# Mutating a nanobody against a PRC-barrel protein

The target, a PRC-barrel domain-containing protein: MKKLSELNGMQIYSDRARYVGAVEDTLLDDKEGTVVGLMFGRRGGKYLSVPYNSIMAIGDIVLVYSKRTEAGTSV

The starting binder, a nanobody: QVKLEESGGGLVQAGRSLRLSCAASEHLKSFRIMGWFRQAPGKERESVAVIRWDESDGSYADSVKGRFTISRDNAKKTLYLQMNSLKPEDTAVYYCAAASKRNRLYFSWGQGTQVTVSS

This is the structural model for those sequences.
């Protein structure tokens, strides 16, 4: 179990050893009460984030999928 | 529960090679992904190389491509990092890491092995 504040500052790396960014915030679906992603930046009025379902592991770092067979939502 | 034990670090002159080993307490197919990370003094831990359970070739940080090779020996339950053409900027504590198939959000880390590259 982790507090959301413990994720802030964690480095995000992909399964291709690429740096994606550092976690700035957690994105919640306030209708469903579920985590939908981790934000690592903003561009204009849009979040730069990794979807929750792209997360492979969280520990001292966040590890995400980078490659999909179709147009996926990864950094 | 899962134990990872690194070995093979040490002091080495620039241009030389080292091979790091990471012995796992479980069969390597129990992990979705394994990898090597490193942390130099005063810096954040960074990814060096990773290999997925379903792939035969690894992926590498740009700073080590062409010099480092990740591999595994399933029979020995061991992950390797061959480090060639070492540079002083490769000086760091190197950590073996693995993510279990059983716990999506859990990393296992070794204790680390020091690699020091001198001119």
């Amino acid at each position: 179990m982790k507090k959301l504040s413990e994720l802030n500052g964690m480095q995000i790396y992909s399964d291709r050893a690429r740096y994606v960014g550092a976690v700035e915030d957690t994105l919640l679906d306030d209708k469903e009460g579920t985590v939908v992603g981790l934000m690592f930046g903003r561009r204009g009025g849009k979040y730069l984030s990794v979807p929750y379902n792209s997360i492979m592991a969280i520990g001292d770092i966040v590890l995400v999928y980078s490659k999909r067979t179709e147009a996926g939502t990864s950094v | 529960q899962v134990k990872l034990e690194e070995s093979g670090g040490g002091l080495v002159q620039a241009g030389r090679s080292l091979r790091l080993s990471c012995a796992a307490s479980e069969h390597l197919k129990s992990f979705r992904i394994m990898g090597w990370f490193r942390q130099a003094p005063g810096k954040e831990r960074e990814s060096v190389a990773v290999i997925r359970w379903d792939e035969s070739d690894g992926s590498y940080a740009d700073s080590v491509k062409g010099r480092f090779t990740i591999s595994r020996d399933n029979a020995k339950k061991t992950l390797y990092l061959q480090m060639n053409s070492l540079k002083p900027e490769d000086t760091a504590v190197y950590y073996c890491a693995a993510a279990s198939k059983r716990n999506r959000l859990y990393f296992s880390w070794g204790q680390g092995t020091q690699v020091t590259v001198s001119s």

Residues are numbered sequentially along each chain, not by an antibody scheme. The target site included a largely hydrophobic stretch from Ile55 to Leu63, along with Tyr13 and a loop carrying Asp15, Arg16 and Ala17. In the starting complex, the binder's CDR3 loop lay along the hydrophobic stretch, CDR2 faced the charged loop, and CDR1 and the framework added contacts.

All structures and binding changes came from a computational model, and none was measured. Each step was compared with the best design up to that point, called the reference.

## Step 1: p.Arg104Pro/p.Leu105Gly/p.Phe107Met

In CDR3, Arg104 had hydrogen-bonded to the backbone of target Asn53 and Ile55, Leu105 had rested on target Ile58, and Phe107 had covered target Ala57, Gly59, Ile61 and Leu63. The predicted effect of replacing them was favorable for binding, and the variant became the reference.

Binder Gly105 formed backbone hydrogen bonds with target Met56 and Ile58, while Met107 kept the phenylalanine's partners. Binder Pro104 only grazed the target, and Arg32 lost its bond to the target Met56 backbone. Glycine may have let the loop settle against the target strand, though no mutation was tested alone.

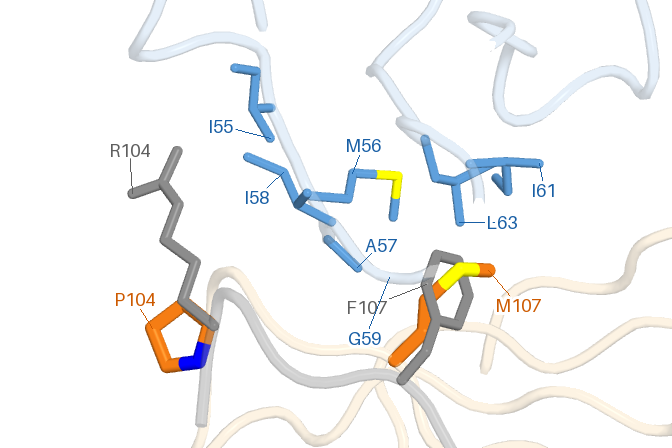
The p.Phe107Met/p.Arg104Pro mutations beside target Ile55 to Gly59, Ile61 and Leu63, with old side chains gray, new ones orange and target residues blue. Only one of the repeated predictions is pictured each time, with dashes for its possible hydrogen bonds; some don't hold up in repeat predictions, and the text doesn't count them.

## Step 2: p.Trp53Ile/p.Tyr106Thr

Trp53 in CDR2 had made no lasting target contact, and Tyr106 in CDR3 had only brushed target Ala57 and Ile58. The change seemed to help predicted binding, and both mutations were carried forward.

Neither new side chain gained contacts, but binder Pro104 now met target Ile55, and binder Met107 reached target Ile58. Removing aromatic bulk may have helped CDR3 seat itself.

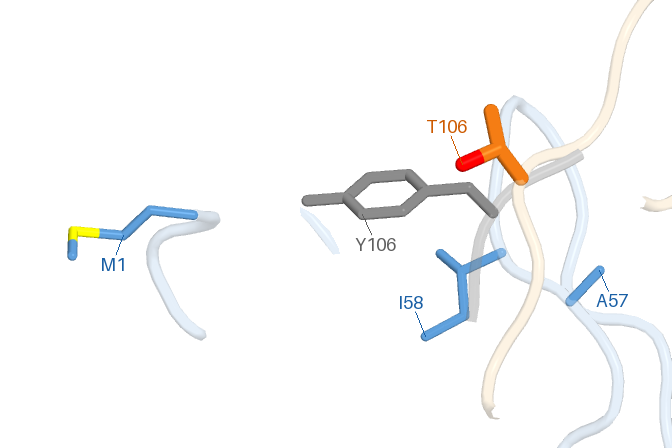
The p.Tyr106Thr mutation with target Met1, Ala57 and Ile58.

## Step 3: p.Arg32Asn/p.Pro104Tyr

Arg32 in CDR1 had lain against target Met56 and hydrogen-bonded to target Tyr65, while binder Pro104 had touched target Ile55. Introducing the pair was predicted to lower binding, so the reference stood.

The shorter Asn32 hardly reached the arginine's partners, and Tyr104 found no stable contact. These losses probably outweighed new packing between binder Arg52 and target Asp15.

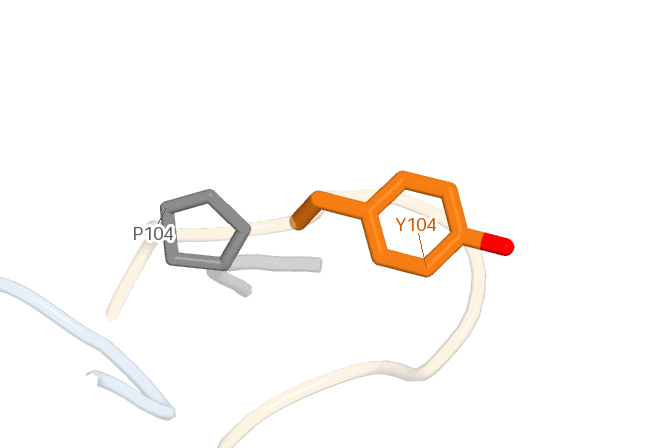
The p.Pro104Tyr mutation, with the old binder overlaid on the new pose and no target residue near enough to draw.

## Step 4: p.Arg102Gly

Arg102 in CDR3 had made only glancing contact with target Met56. Relative to the reference, p.Arg102Gly strengthened the modelled association, and it was kept.

Gly102 remained just as peripheral, but binder Met107 gained a backbone hydrogen bond with target Ile58. As the only mutation, glycine could take the credit here. It plausibly freed the loop to align with the target strand.

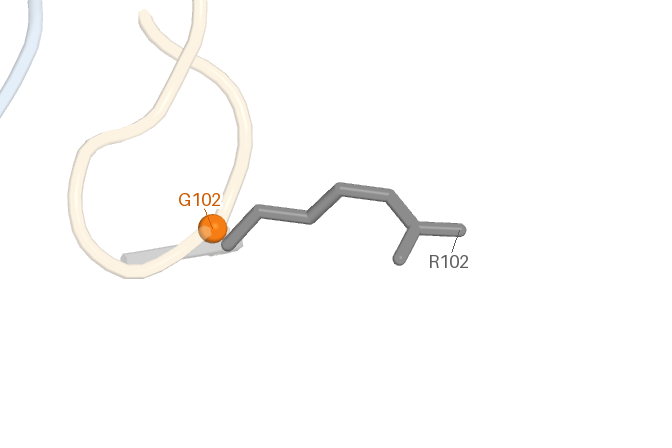
The p.Arg102Gly mutation, with no target residue close enough to show.

## Step 5: p.Lys29Glu

Lys29 in CDR1 had no persistent contact with the target. What p.Lys29Glu produced in the prediction was essentially unaltered binding, and it was not adopted.

Glutamate found no partner either, so the charge reversal probably lay too far from the interface to matter.

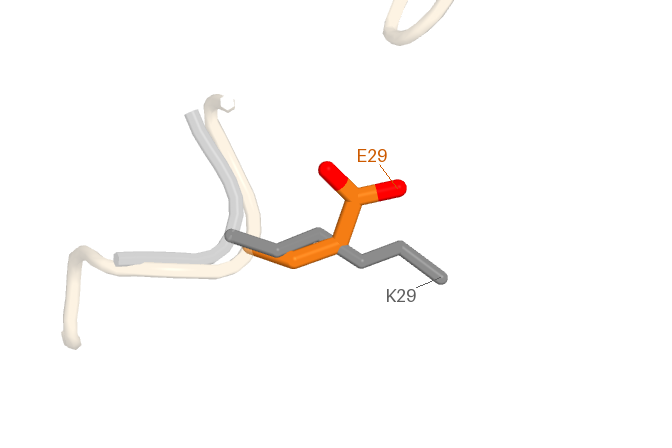
The p.Lys29Glu mutation, with no target residue within drawing range.

## Step 6: p.Ser59Thr/p.Gly102Glu/p.Gly105Leu

Ser59 in CDR2 had leaned on target Arg16. Binder Gly102 had grazed target Met56, and Gly105 had bonded to the backbone of target Met56 and Ile58. Compared with the reference, these mutations produced much looser predicted binding and were dropped.

Thr59 kept its contact, while Glu102 had none. Leu105 reached target Tyr52 and Ile55 but lost the Met56 bond, and binder Met107 lost packing against target Ile58 and Gly59. The added bulk may have displaced CDR3.

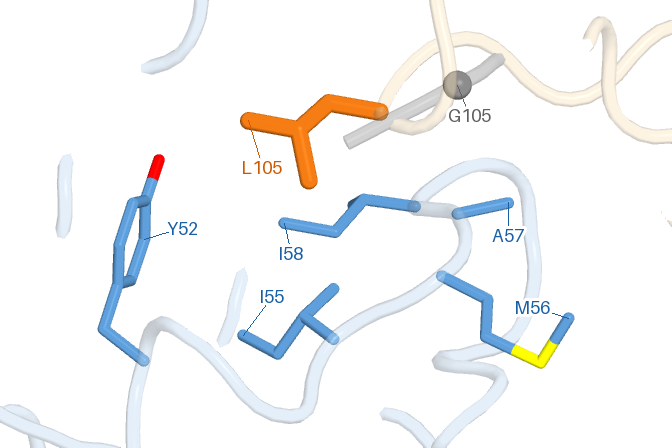
The p.Gly105Leu mutation with target Tyr52 and Ile55 to Ile58.

## Step 7: p.Lys29Glu/p.Ala99Val

Binder Lys29 had lacked a target partner, and Ala99 in CDR3 had lightly touched target Ala57 and Leu63. The computed effect was roughly neutral for binding, leaving the reference in place.

Val99 nestled against target Met56 and Ala57. However, binder Gly105 and Met107 lost their backbone bonds to target Ile58, and binder Pro104 left target Ile55. The gains and losses may have cancelled.

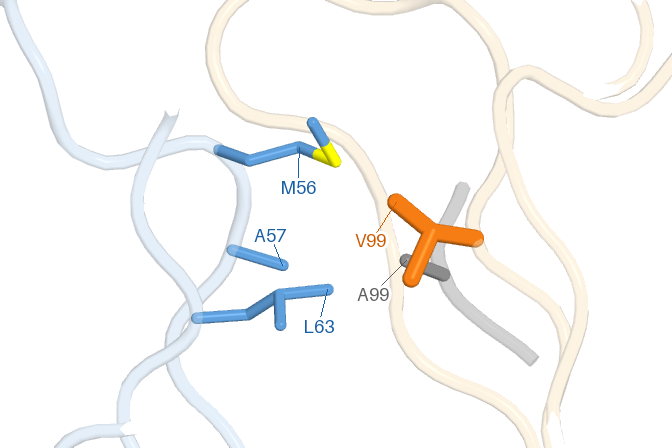
The p.Ala99Val mutation with target Met56, Ala57 and Leu63.

## Step 8: p.Val50Thr/p.Ser59Gly/p.Gly105Phe

In CDR2, Val50 had covered target Asp15, Arg16 and Ala17, with Ser59 also against Arg16. Binder Gly105 had paired with the target backbone. The change seemed to hurt predicted binding and was discarded.

Thr50 hydrogen-bonded to the target Asp15 backbone, and binder Asp57 gained a salt bridge to target Arg16, but Thr50 and Gly59 both gave up close packing with that arginine. Phe105 contacted target Tyr52, Ile55 and Ile58, while the backbone bonds from binder positions 105 and 107 disappeared. The new contacts apparently did not compensate.

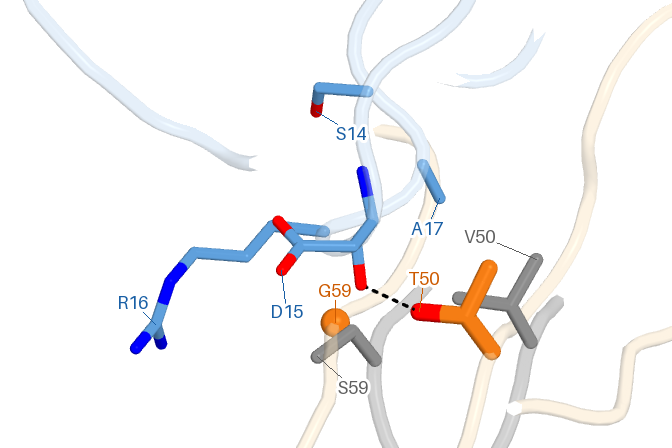
The p.Val50Thr/p.Ser59Gly mutations with target Ser14 to Ala17.

## Step 9: p.Leu28Phe/p.Ala99Val

Leu28 in CDR1 had no regular target contact, and binder Ala99 had skimmed target Ala57 and Leu63. Introducing the pair was predicted to leave binding about intact, and the reference was retained.

Phe28 stayed out of the interface, and Val99 pressed against target Ala57. Binder Phe37 lost target Tyr13, Pro104 lost target Ile55, and Gly105 lost its bond to target Ile58. Again, the result looked like an even exchange.

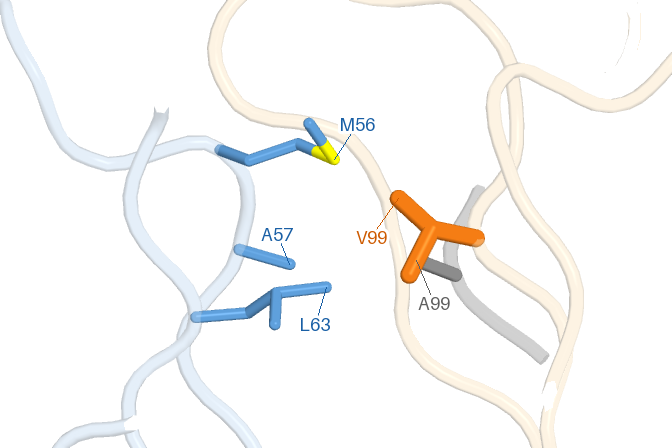
The p.Ala99Val mutation beside target Met56, Ala57 and Leu63.

## Step 10: p.Ser59Asn/p.Ala99Leu

Binder Ser59 had contacted target Arg16, and binder Ala99 had sat just within reach of target Ala57 and Leu63. Relative to the reference, the pair greatly weakened the predicted association and was rejected.

The binder could not be placed reliably on the target, so no contacts were available to explain the loss.

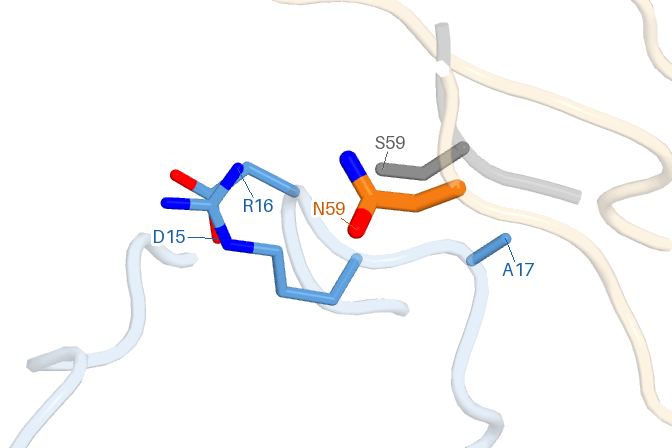
The p.Ser59Asn mutation with target Asp15, Arg16 and Ala17.

## Step 11: p.Val50Glu/p.Gly105Asn

Binder Val50 had lain over target Asp15 to Ala17, and binder Gly105 had bonded to target Met56 and Ile58. What the mutations produced was far weaker computed binding, and neither was kept.

Glu50 lost contact with target Arg16 and remained beside target Asp15, where like charges may have repelled. Asn105 made only faint contacts without backbone bonds, and binder Met107 lost its hold on target Ile58.

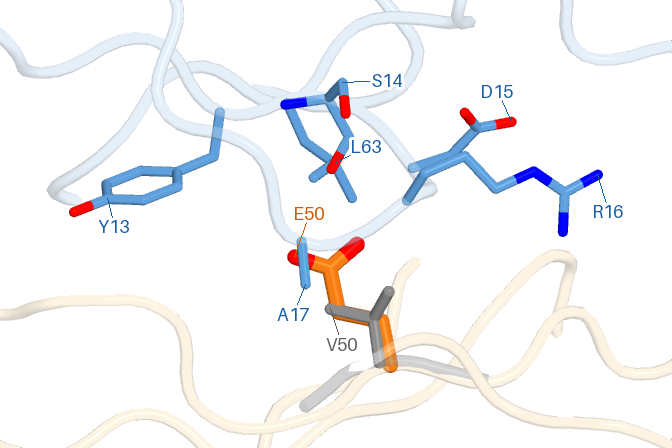
The p.Val50Glu mutation with target Tyr13 to Ala17 and Leu63.

## Step 12: p.Ala99Pro/p.Gly105Phe/p.Thr106Ile

In CDR3, Ala99 and Thr106 had lightly touched the target around Ala57, while Gly105 had paired with its backbone. Compared with the reference, this set produced much looser modelled binding and was set aside.

Pro99 met target Ala57, and Ile106 stayed marginal. Phe105 traded the backbone bonds for contact with target Tyr52 and Ile58, while binder Pro104 and Met107 lost packing. A bulkier, stiffer loop probably followed the strand less well.

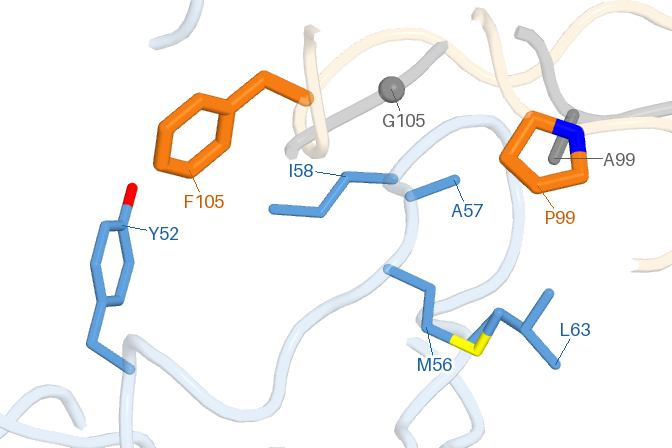
The p.Gly105Phe/p.Ala99Pro mutations with target Tyr52, Met56 to Ile58 and Leu63.

## Step 13: p.Ile33Lys/p.Glu55Tyr/p.Asn103Phe

Ile33 in CDR1 had sat against target Asp15 and Met56, and Glu55 in CDR2 had formed a salt bridge with target Arg16. Binder Asn103 had no consistent partner. The predicted effect was strongly unfavorable for binding, so the reference stayed.

No dependable complex emerged. Placing a charge beside the target's methionine and removing a salt bridge were plausible causes, but neither could be checked.

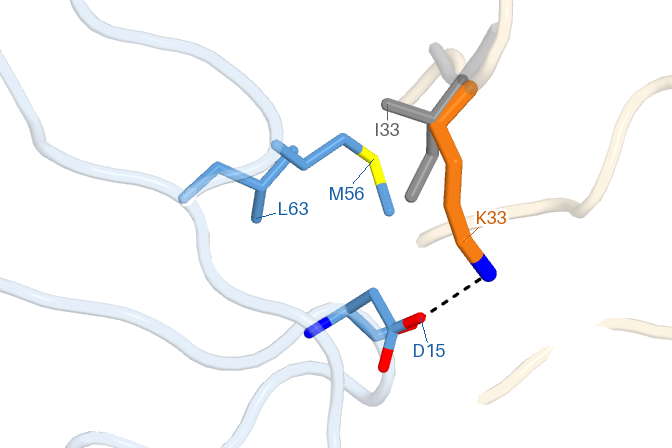
The p.Ile33Lys mutation with target Asp15, Met56 and Leu63.

## Step 14: p.Ile33Leu/p.Ala99Ile/p.Met107Leu

Binder Ile33 had touched target Asp15 and Met56, and binder Ala99 had brushed target Ala57 and Leu63. Binder Met107 had spanned target Ala57 to Gly59, Ile61 and Leu63. The change seemed to do little to predicted binding and was not carried forward.

Leu33 kept the same partners. Leu107 held only target Ile61, and the backbone bonds to target Ile58 and Gly59 were lost, but Ile99 covered target Met56, Ala57 and Leu63. Its larger side chain may have made up for the losses.

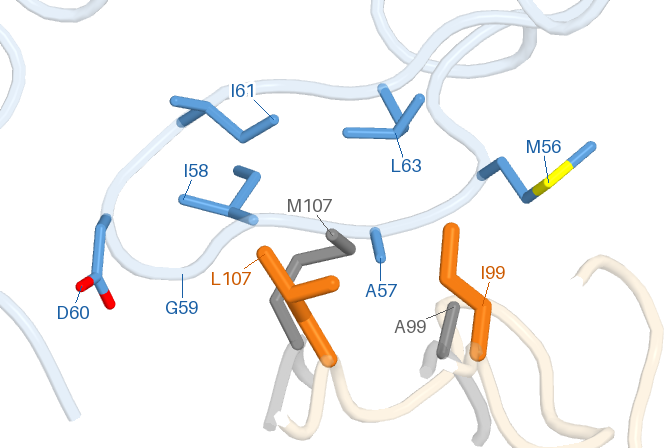
The p.Met107Leu/p.Ala99Ile mutations with target Met56 to Ile61 and Leu63.

## Step 15: p.Val50Gly/p.Arg52Thr/p.Gly105Pro

Binder Val50 had covered the target's charged loop, Arg52 had formed a salt bridge with target Asp15, and Gly105 had bonded to the target strand. Introducing these mutations was predicted to lower binding sharply, and they were dropped.

The binder's placement was too uncertain to read contacts from. Proline lacks a backbone NH and may have prevented strand pairing, while the CDR2 mutations removed hydrophobic surface and a complementary charge.

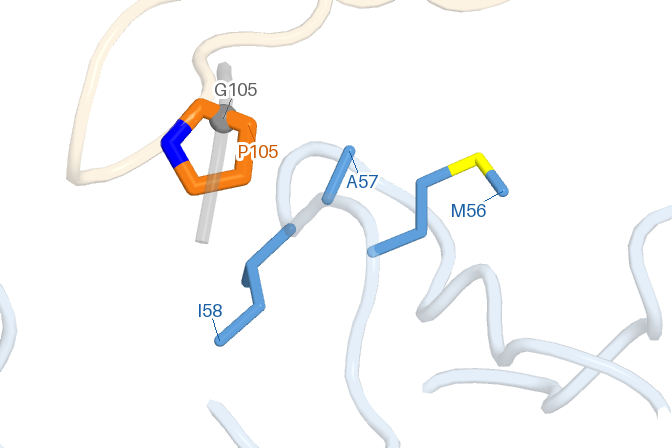
The p.Gly105Pro mutation with target Met56 to Ile58, the variant overlaid on the earlier design's pose.

## Step 16: p.Ser59Thr/p.Gly105Arg/p.Thr106Val

Binder Ser59 had rested on target Arg16, Gly105 had bonded to target Met56 and Ile58, and Thr106 had grazed target Ala57 and Ile58. Relative to the reference, the set greatly weakened the computed association and was rejected.

Thr59 gained a hydrogen bond to target Arg16, and Val106 remained peripheral. Arg105 reached target Tyr52 and Ile55 but lost the Met56 bond, as leucine had. Binder Arg32, Pro104 and Met107 also lost packing, again suggesting that a side chain at 105 disturbed the fit.

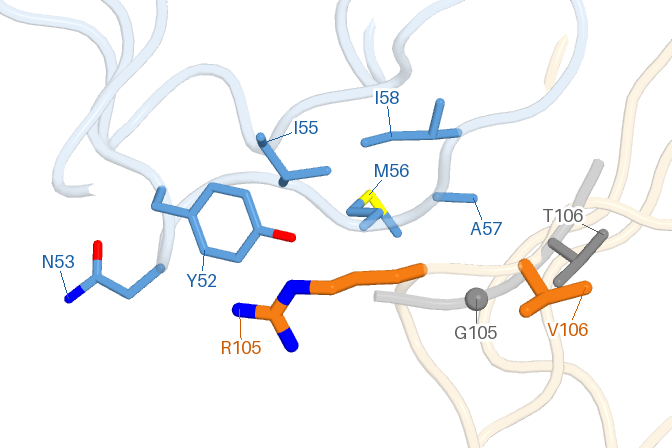
The p.Gly105Arg/p.Thr106Val mutations with target Tyr52, Asn53 and Ile55 to Ile58.

## The resulting design and the target's preferences

The best design was the reference established in step 4: QVKLEESGGGLVQAGRSLRLSCAASEHLKSFRIMGWFRQAPGKERESVAVIRIDESDGSYADSVKGRFTISRDNAKKTLYLQMNSLKPEDTAVYYCAAASKGNPGTMSWGQGTQVTVSS

It carried p.Trp53Ile/p.Arg102Gly/p.Arg104Pro/p.Leu105Gly/p.Tyr106Thr/p.Phe107Met and was predicted to bind far better than the starting nanobody, with moderate confidence in the modelled interface.

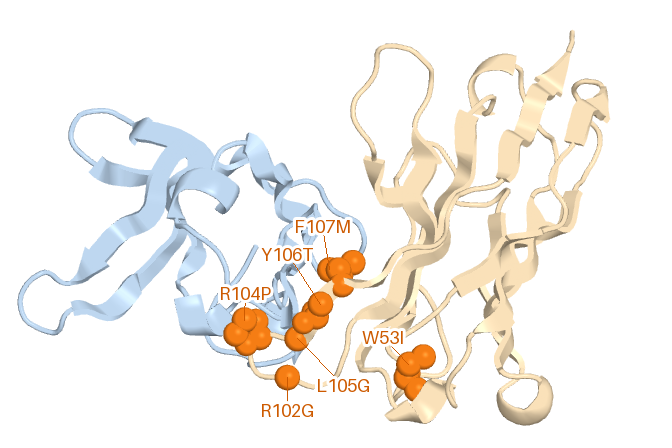
The whole final complex, with the target pale blue, the binder pale orange and side chains that differ from the start as orange spheres.

The predictions favored a CDR3 lying backbone to backbone with target Met56 to Ile58, with glycine at binder positions 102 and 105. Every variant that replaced Gly105 fared worse, although each carried other mutations. Its bond to target Met56 tracked the outcomes better than the bonds to Ile58, which some neutral variants lost.

Around that pairing, the predictions favored hydrophobic binder residues: Met107 across the target strand, Pro104 near target Tyr52 and Ile55, and isoleucine or leucine at 33. Framework Phe37 and Trp109 covered target Ile61 but were never varied. Valine or isoleucine at binder position 99 was tolerated without a net gain.

At the target's charged loop, the favored binder kept compact Val50 and Ser59, with Arg52 opposite target Asp15 and Glu55 opposite target Arg16. Binder Arg32 supplied the reach to target Tyr65. On the evidence of combined mutations, the predictions argued against removing these charged residues, adding charge at binder position 33 or 50, or giving up backbone pairing at 105 for side-chain contact.